# Substitutions in a minibinder against a DUF1579 domain-containing protein

The target is a DUF1579 domain-containing protein from Alphaproteobacteria.

Target sequence: MRSVALSLSAGLLSVLCSGAATAQAEPLAESLVGTWTCESREGENDVAMTLNYRRSDDWLIGEMKEDNGAALLDVWLDEGPNALVLRRILSYDATIEMTVVQESPTWLKLQGEMHHTLGSTAKVREEIRFTGTEAFHAVWEADSGDGWELILVRNCKRI

Starting binder sequence: MSKVYIPLALARIFVYIIMSKKYGNVDKDLVREVFRPYDKDKDGLITYEDFIEAKDEVAELLQ

Predicted structure:
């Protein structure tokens, strides 16, 4: 039964190969690239806007447009292993920085902070879920220190 | 020029945080009731100007 002992050596090699291959997988955030029609529903009315993501070298840049200007500007930057960061500027004097804290083949979970120029800071989290290549929805929540509250849900379809 | 809009839920959260720092225990239902008349279109958005006005109204009620 000496062949069984040699089989354990092969197990060590497969662990090394698995780790390396997994570390090189393309980030799910690249699936945002393109143009989307997004809807936010609160109350009785849908609010529809256009969202565009493009890759510019190391930056994944997103813009949501209304009238003559963007309602938000996103920059995703991969700052190293386990350090994919989203920075967001909002038209109502708020900024967000979030890090991807969990990733699967079809969803991302982000956590971080939002700051308003009036001095308030809130914890924020966002979950982005893809349905194939043509749709995603994003759930955006904030915590004032007294529990998580829903801010909005955005449902987006690729144009 | 278009107006700047903010999600109603977020505006309430910001006011709650600001007022809790200043006054301590703030009733979230009080903040919610002050904001209720500002979402006239029922789309869950309010103007930035209305957000500031509602903030001042909450502050007055807490004094």
């Amino acid at each position: 039964m000496r062949s069984v002992a040699l089989s354990l050596s092969a197990g060590l090699l497969s662990v090394l190969c698995s780790g390396a291959a997994t570390a090189q997988a393309e980030p799910l955030a690249e699936s945002l690239v393109g143009t989307w029609t997004c809807e936010s529903r609160e109350g009785e009315n849908d609010v529809a806007m256009t969202l565009n993501y493009r890759r510019s070298d190391d930056w994944l840049i997103g813009e949501m447009k209304e009238d003559n200007g963007a309602a938000l500007l996103d920059v995703w930057l991969d700052e190293g292993p386990n350090a994919l960061v989203l920075r967001r500027i909002l038209s109502y004097d708020a900024t967000i920085e979030m890090t991807v804290v969990q990733e699967s083949p079809t969803w991302l979970k982000l956590q971080g902070e939002m700051h308003h120029t009036l001095g308030s800071t809130a914890k924020v989290r966002e979950e982005i879920r893809f349905t194939g290549t043509e749709a995603f929805h994003a759930v955006w929540e904030a915590d004032s220190g007294d529990g998580w509250e829903l801010i909005l849900v955005r449902n987006c379809k690729r144009i | 020029m278009s107006k700047v809009y903010i999600p109603l839920a977020l505006a309430r959260i910001f006011v709650y945080i600001i007022m809790s720092k200043k006054y301590g225990n703030v009733d979230k239902d009080l903040v919610r009731e002050v904001f209720r008349p500002y979402d006239k279109d029922k789309d869950g958005l309010i103007t930035y100007e209305d957000f500031i006005e509602a903030k001042d109204e909450v502050a007055e009620l807490l004094q």

All structures and outcomes described here come from computation, and none has been measured in an experiment.

## Trial 1: V4Q

What happens when the binder's loop residue Val4 becomes glutamine? V4Q is predicted to be damaging relative to the template, meaning the best design so far, here the starting binder. Valine rests against the target's Ser91 and Tyr92, whereas glutamine hydrogen-bonds to the Ser91 backbone. That bond apparently does not repay the lost nonpolar contact. Binder Lys28 also loses its hydrogen bond to target Ser144.

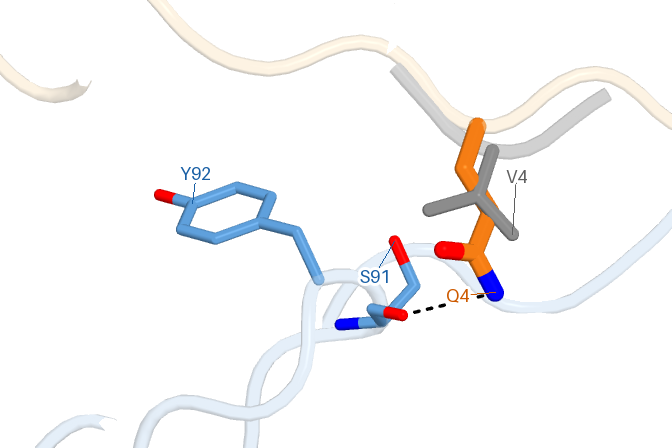
V4Q beside target Ser91 and Tyr92, with the old side chain gray, the new one orange and the target's residues blue. The close-ups each come from a single predicted structure, whose polar contacts are dashed; the text counts only contacts that most of the models share.

## Trial 2: K28E

Can the charge at Lys28, in the binder's second helix, be reversed? The prediction for K28E is damaging. Lysine hydrogen-bonds to target Ser144 and forms salt bridges with Asp146 and Glu149. Glutamate holds no lasting contact, and the binder sits differently, plausibly because this acidic patch repels another negative charge.

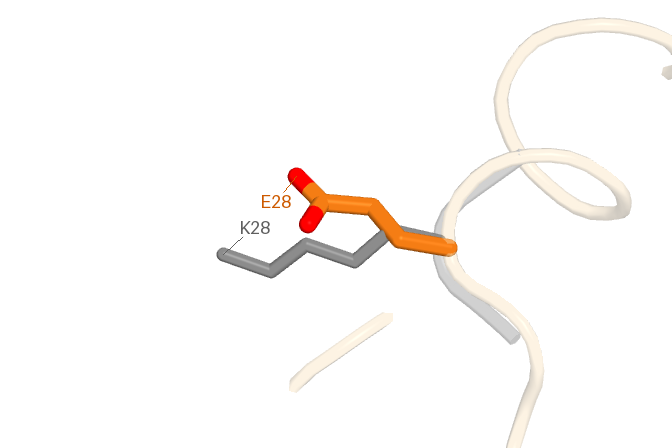
K28E, with the old binder laid onto the new pose and no target residue near enough to draw.

## Trial 3: I6M and F14L

How does the binder fare with methionine in its first strand and leucine in its first helix? Together, I6M and F14L are predicted to be advantageous, and both enter the template. Each keeps its predecessor's partners: target Tyr92 for Met6, and Met114 and His116 for Leu14. Binder Ile13 gains contact with target Ala142, while binder Ile17 leaves Ser120. The more flexible side chains may let the helix settle better, but neither substitution can be credited alone.

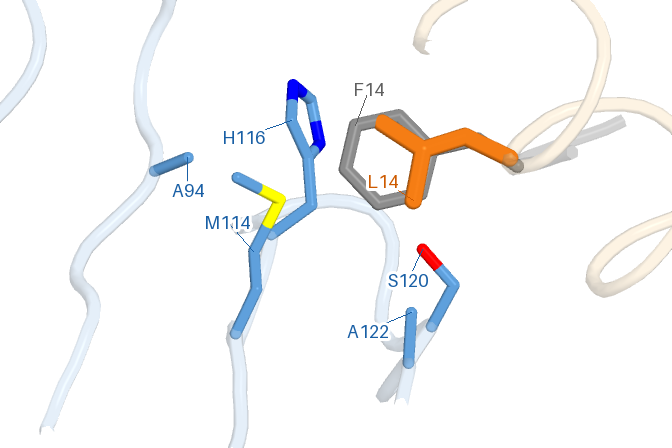
F14L among target Ala94, Met114, His116, Ser120 and Ala122.

## Trial 4: L10F

What would an aromatic ring do at Leu10 of the first helix? L10F is predicted to be damaging. Leucine nestles among the target's Tyr92, Met114 and Ile151, and phenylalanine keeps these while also reaching Trp140. The contacts alone do not explain the decline, though a rigid ring may fit this hydrophobic site less comfortably.

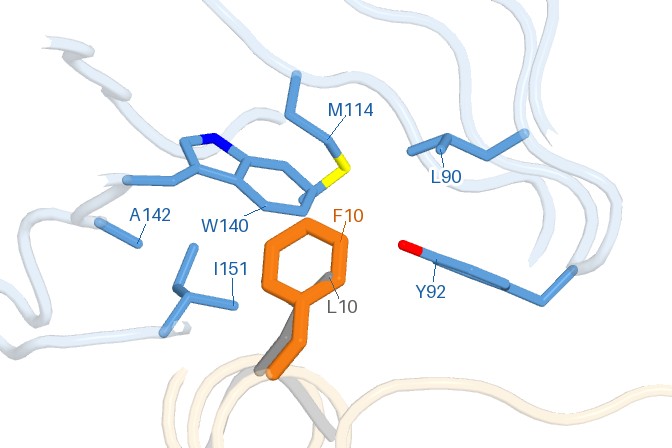
L10F surrounded by target Leu90, Tyr92, Met114, Trp140, Ala142 and Ile151.

## Trial 5: Y5F and M6Y

What follows from placing phenylalanine and tyrosine side by side in the first strand? Y5F with M6Y is predicted to be severely damaging. Tyr5 only grazes target Ser91 and Tyr92, whereas Phe5 lies against Glu66. Tyr6 keeps methionine's contact with Tyr92 and adds a hydrogen bond to its backbone.

The binder shifts, however, and its Val4, Pro7 and Leu10 all leave Tyr92. New contacts, including binder Phe51 with that same ring, apparently fail to compensate.

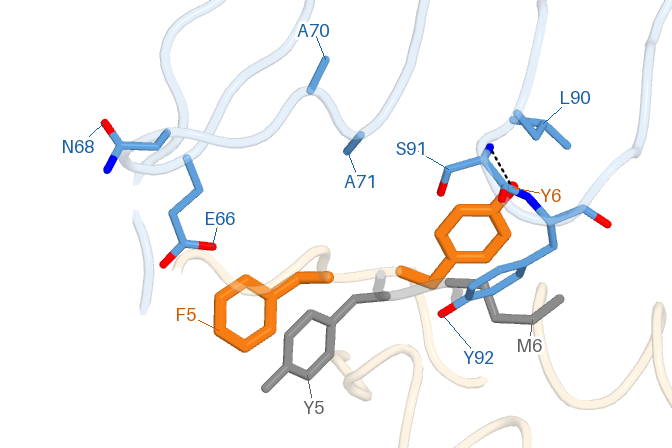
Y5F and M6Y with target Glu66, Asn68, Ala70, Ala71, Leu90, Ser91 and Tyr92.

## Trial 6: A9H and L14H

Can the first helix carry histidines at positions 9 and 14? A9H with L14H is predicted to be severely damaging. In the template, Ala9 touches target Ile151 and Leu14 lies on Met114 and His116. The variant cannot be placed reliably on the target, so its contacts are unknown. A bulky polar ring in place of the small alanine may crowd the interface, but the two effects are not separated.

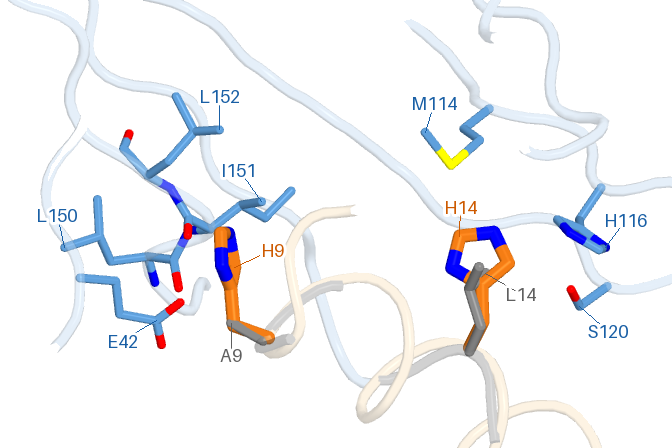
A9H and L14H laid onto the earlier design's pose, near target Glu42, Met114, His116, Ser120, Leu150, Ile151 and Leu152.

## Trial 7: I17N

What does a polar residue do at Ile17, further along that helix? I17N is predicted to be advantageous and joins the template. Isoleucine leans on target Ala122, while asparagine hydrogen-bonds to the backbone of Thr121. Exposed backbone in a strand can be a good partner for a short amide, which probably explains the gain.

Binder Leu14 now touches target Ser120 and bonds to it through its own backbone, and binder Lys28 moves its hydrogen bond to the Ser144 backbone. The binder's Ala9 and Tyr16 lose contact with Ile151 and Ser144, respectively.

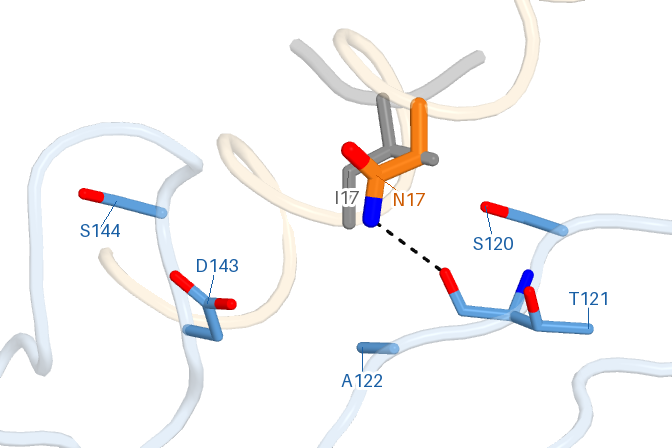
I17N near target Ser120, Thr121, Ala122, Asp143 and Ser144.

## Trial 8: L14H and K28N

How does histidine at position 14 behave alongside asparagine at 28? L14H with K28N is predicted to be tolerated, and the template stands. His14 keeps leucine's contacts with target Met114, His116 and Ser120, hydrogen-bonding to the last. Asn28 retains the bond to the Ser144 backbone and replaces the salt bridge to Asp146 with a hydrogen bond.

Binder Arg32 now pairs with Asp146, perhaps offsetting losses such as the bond from binder Tyr48 to His116. Since His14 can be accommodated, A9H becomes the likelier cause in trial 6, although the templates differ.

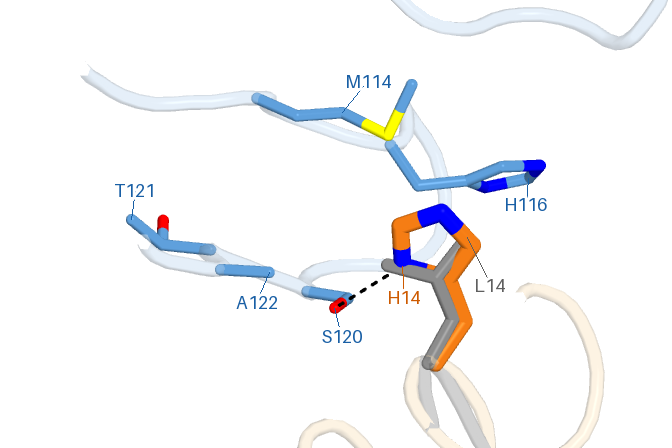
L14H beside target Met114, His116, Ser120, Thr121 and Ala122.

## Trial 9: R12Q and F51E

What if Arg12 in the first helix loses its charge while Phe51 in the third gains one? R12Q with F51E is predicted to be heavily damaging. Glutamine gives up arginine's salt bridge to target Glu149. Glutamate hydrogen-bonds to target His116 but no longer covers it and Leu118 as phenylalanine does. Binder Leu10 also leaves target Trp140, and Leu14 loses its bond to Ser120. The lost charge pair, the lost nonpolar cover or both could be responsible.

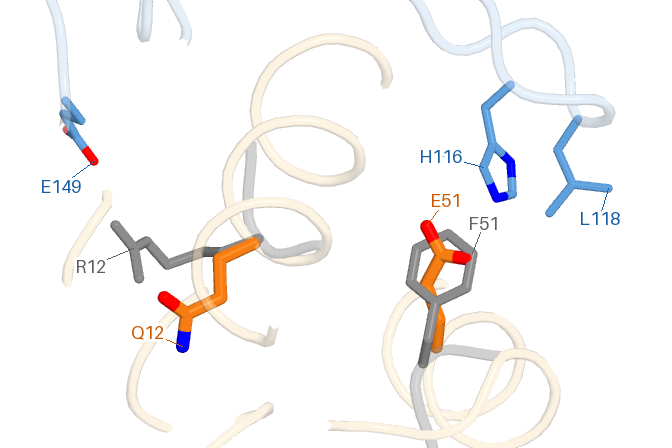
R12Q and F51E with target His116, Leu118 and Glu149.

## Trial 10: Y5G and R12K

What comes of glycine at strand position 5 together with lysine at helix position 12? Y5G with R12K is also predicted to be severely damaging. Position 5 only brushes target Tyr92 before and after, but neighboring Val4 loses its hold on that ring, perhaps because glycine loosens the strand. Lysine, though positive, does not sustain the salt bridge to target Glu149. Both poor results involving Arg12 suggest that it matters, yet neither isolates it.

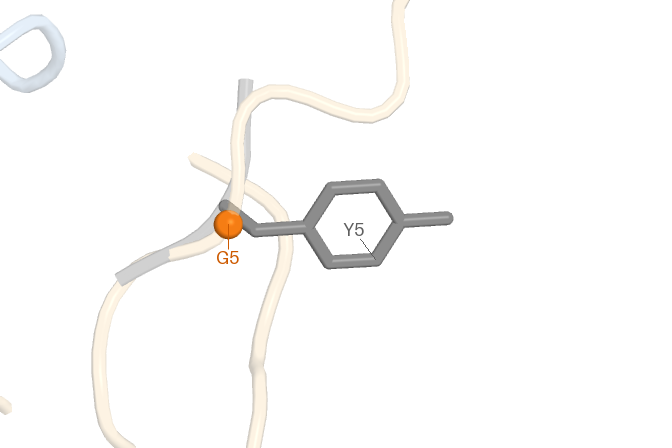
Y5G, with no target residue close enough to draw.

## Trial 11: K42A

Does it matter if the binder's loop residue Lys42 shrinks to alanine? K42A is predicted to be tolerated and is not carried forward. A backbone-to-backbone hydrogen bond with target Glu44 disappears, which suggests that this contact contributes little.

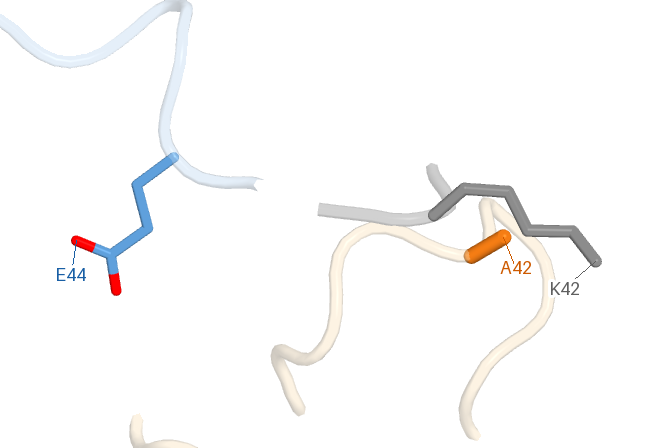
K42A near target Glu44.

## Trial 12: I13L

Is leucine interchangeable with Ile13 in the first helix? I13L is predicted to be damaging. Isoleucine lies against target Ser144 and Glu149, whereas leucine touches Ala142 and Ser144. Binder Ala9 regains target Ile151, but Leu14 loses Met114 and Lys28 loses its bond to the Ser144 backbone. Moving the side chain's branch point may disturb how the helix sits.

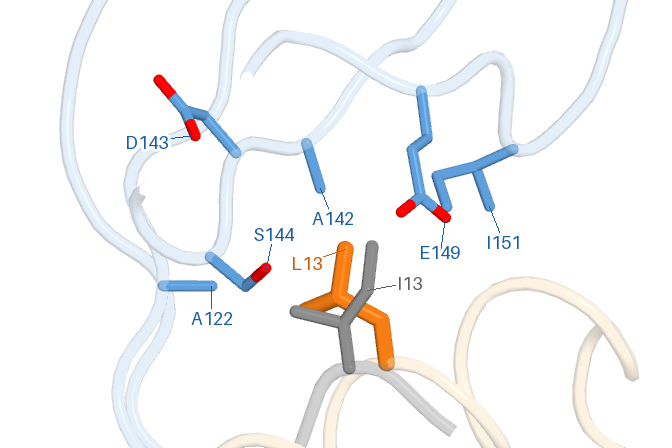
I13L among target Ala122, Ala142, Asp143, Ser144, Glu149 and Ile151.

## Trial 13: D43H

What changes when the binder's loop residue Asp43 becomes histidine? D43H is predicted to be tolerated, leaving the template as it is. Either side chain touches target Asn45. Hydrogen bonds from binder Lys42 to Glu44 and from binder Tyr48 to His116 lapse without evident cost.

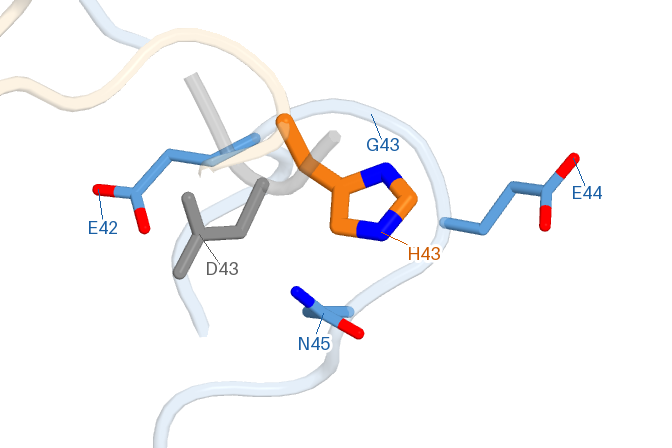
D43H beside target Glu42, Gly43, Glu44 and Asn45.

## Trial 14: M6F

How does phenylalanine compare with Met6 in the first strand? The prediction marks M6F as damaging. Both residues lie against target Tyr92. Binder Tyr48 loses its bond to His116, but that also happens in tolerated variants, so it is a weak explanation. Considering the variant with Tyr6 as well, a flexible chain may suit this spot better than a ring.

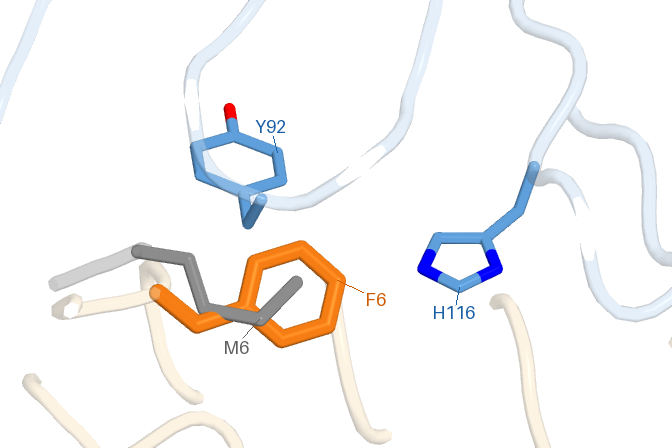
M6F with target Tyr92 and His116.

## Trial 15: I18L

What does exchanging isoleucine for leucine do at position 18 of the first helix? I18L is predicted to be advantageous and enters the template. Isoleucine touches target Gly119 and Ser120, while leucine keeps only Ser120. The contacts do not account for the gain, though leucine's greater preference for helices may contribute.

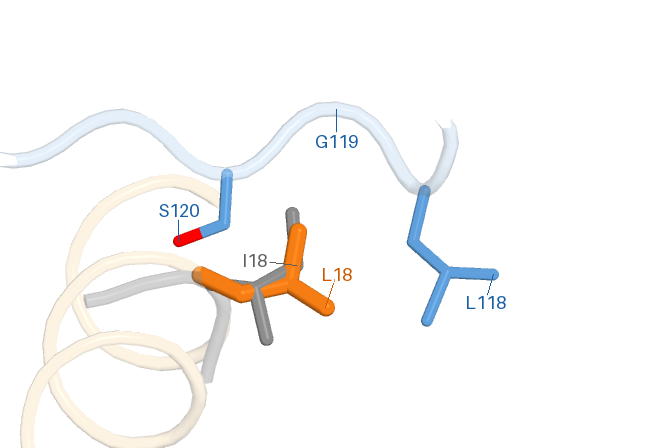
I18L near target Leu118, Gly119 and Ser120.

## Trial 16: E60S

Does replacing Glu60 in the third helix with serine have any effect? E60S is predicted to be tolerated and is not kept. Neither residue has a lasting contact with the target, which fits the lack of change.

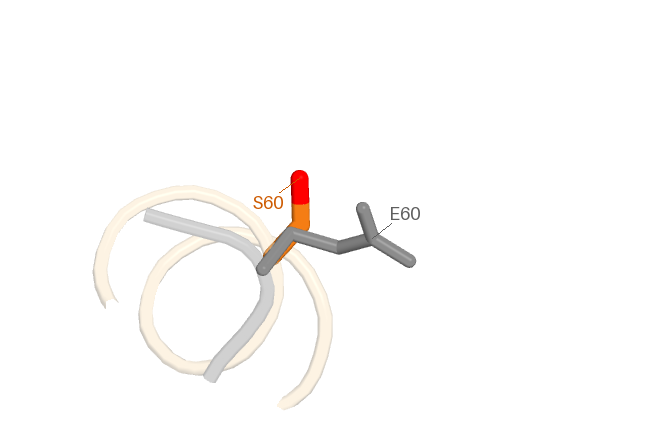
E60S, with no target residue within drawing range.

## Trial 17: D41R

What about reversing the charge at the binder's loop residue Asp41? D41R is predicted to be tolerated, so the template stays. Aspartate has no persistent partner on the target in this template, and arginine merely skims Asn45, probably too lightly to matter.

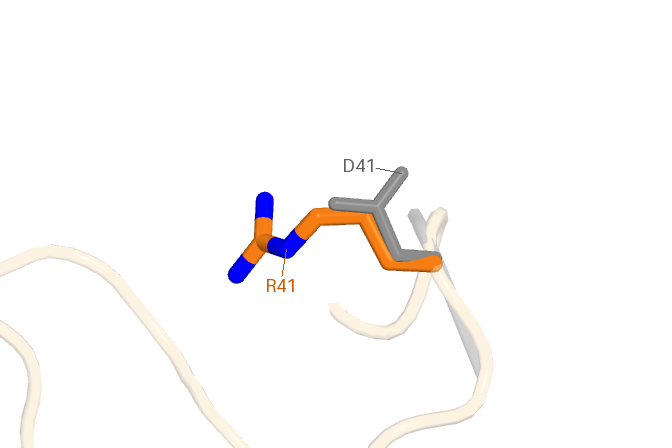
D41R, with no target residue near enough to show.

## Trial 18: S2P and V4I

How does the binder's opening loop respond to proline and isoleucine? S2P with V4I is predicted to be tolerated, and neither is adopted. Pro2 touches target Asn68 as serine does, and Ile4 preserves valine's contacts with Ser91 and Tyr92, although binder Ile13 leaves Ala142. Unlike glutamine, isoleucine keeps position 4 nonpolar, which may be why it fits.

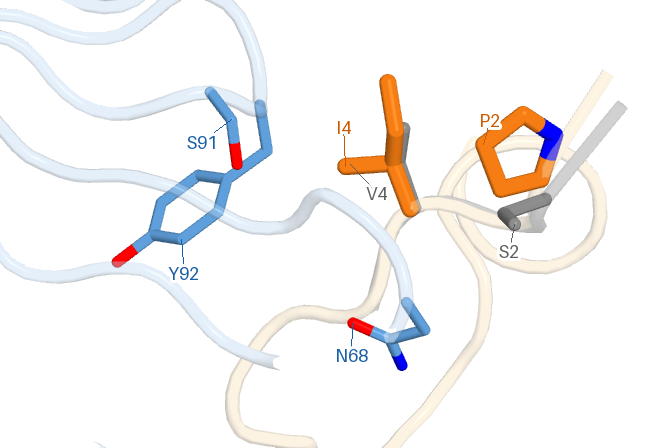
S2P and V4I beside target Asn68, Ser91 and Tyr92.

## Trial 19: K28G

What happens when Lys28 in the second helix loses its side chain altogether? K28G is predicted to be tolerated, with no change of template. Both the salt bridge to target Asp146 and the hydrogen bond to the Ser144 backbone vanish. These contacts therefore seem dispensable here, and the harm from K28E more likely reflects the added negative charge.

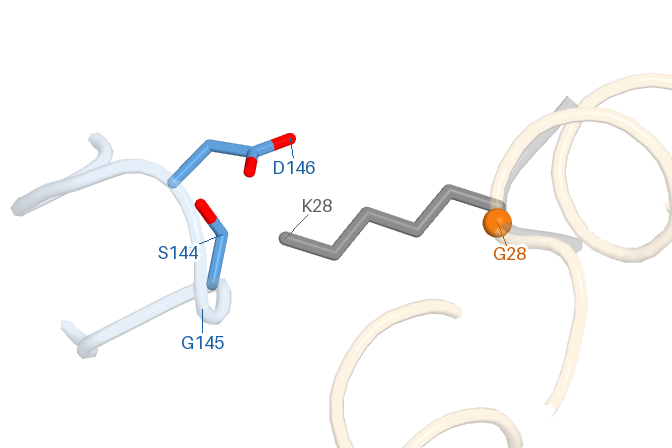
K28G near target Ser144, Gly145 and Asp146.

## The overall best design

The best design comes from trial 15 and carries I6M, F14L, I17N and I18L. It is predicted to be far better than the starting binder, and its interface is modelled with confidence.

Final binder sequence: MSKVYMPLALARILVYNLMSKKYGNVDKDLVREVFRPYDKDKDGLITYEDFIEAKDEVAELLQ

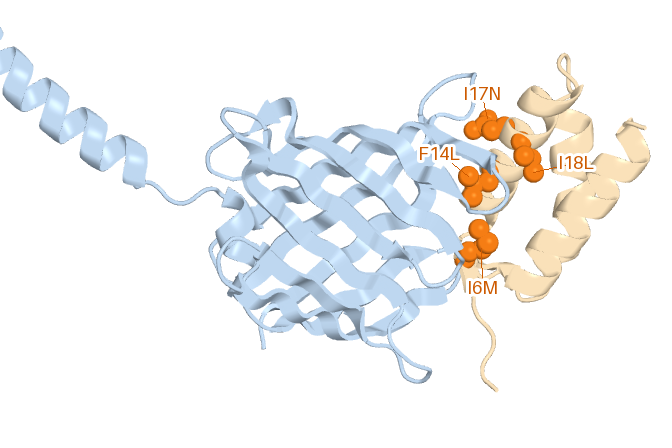
The whole final complex, with the target pale blue, the binder pale orange and the side chains that differ from the start as orange spheres.

## What this target wants from a binder

The predictions favor nonaromatic, hydrophobic side chains around the target's Tyr92, Met114 and Ile151: valine or isoleucine at binder position 4, methionine at 6, proline (never varied) at 7 and leucine at 10. Along the first helix, they favor isoleucine at 13 against target Ser144 and Glu149, leucine at 14 on Met114 and His116, asparagine at 17 for the Thr121 backbone, and leucine at 18 on Ser120.

Binder Arg12, paired with target Glu149, and Phe51, covering His116 and Leu118, look worth keeping, though neither is tested alone. Binder Tyr48, also never varied, lies on target Tyr92 and hydrogen-bonds to Asp93 and His116. Binder positions 41 to 43 and 60 appear permissive, as does 28 provided it is not acidic.

The predictions disfavor glutamine at binder position 4, rings at 6 and 10, leucine at 13 and a negative charge facing target Asp146 and Glu149. Less certainly, they also argue against bulk at 9 and glycine at 5.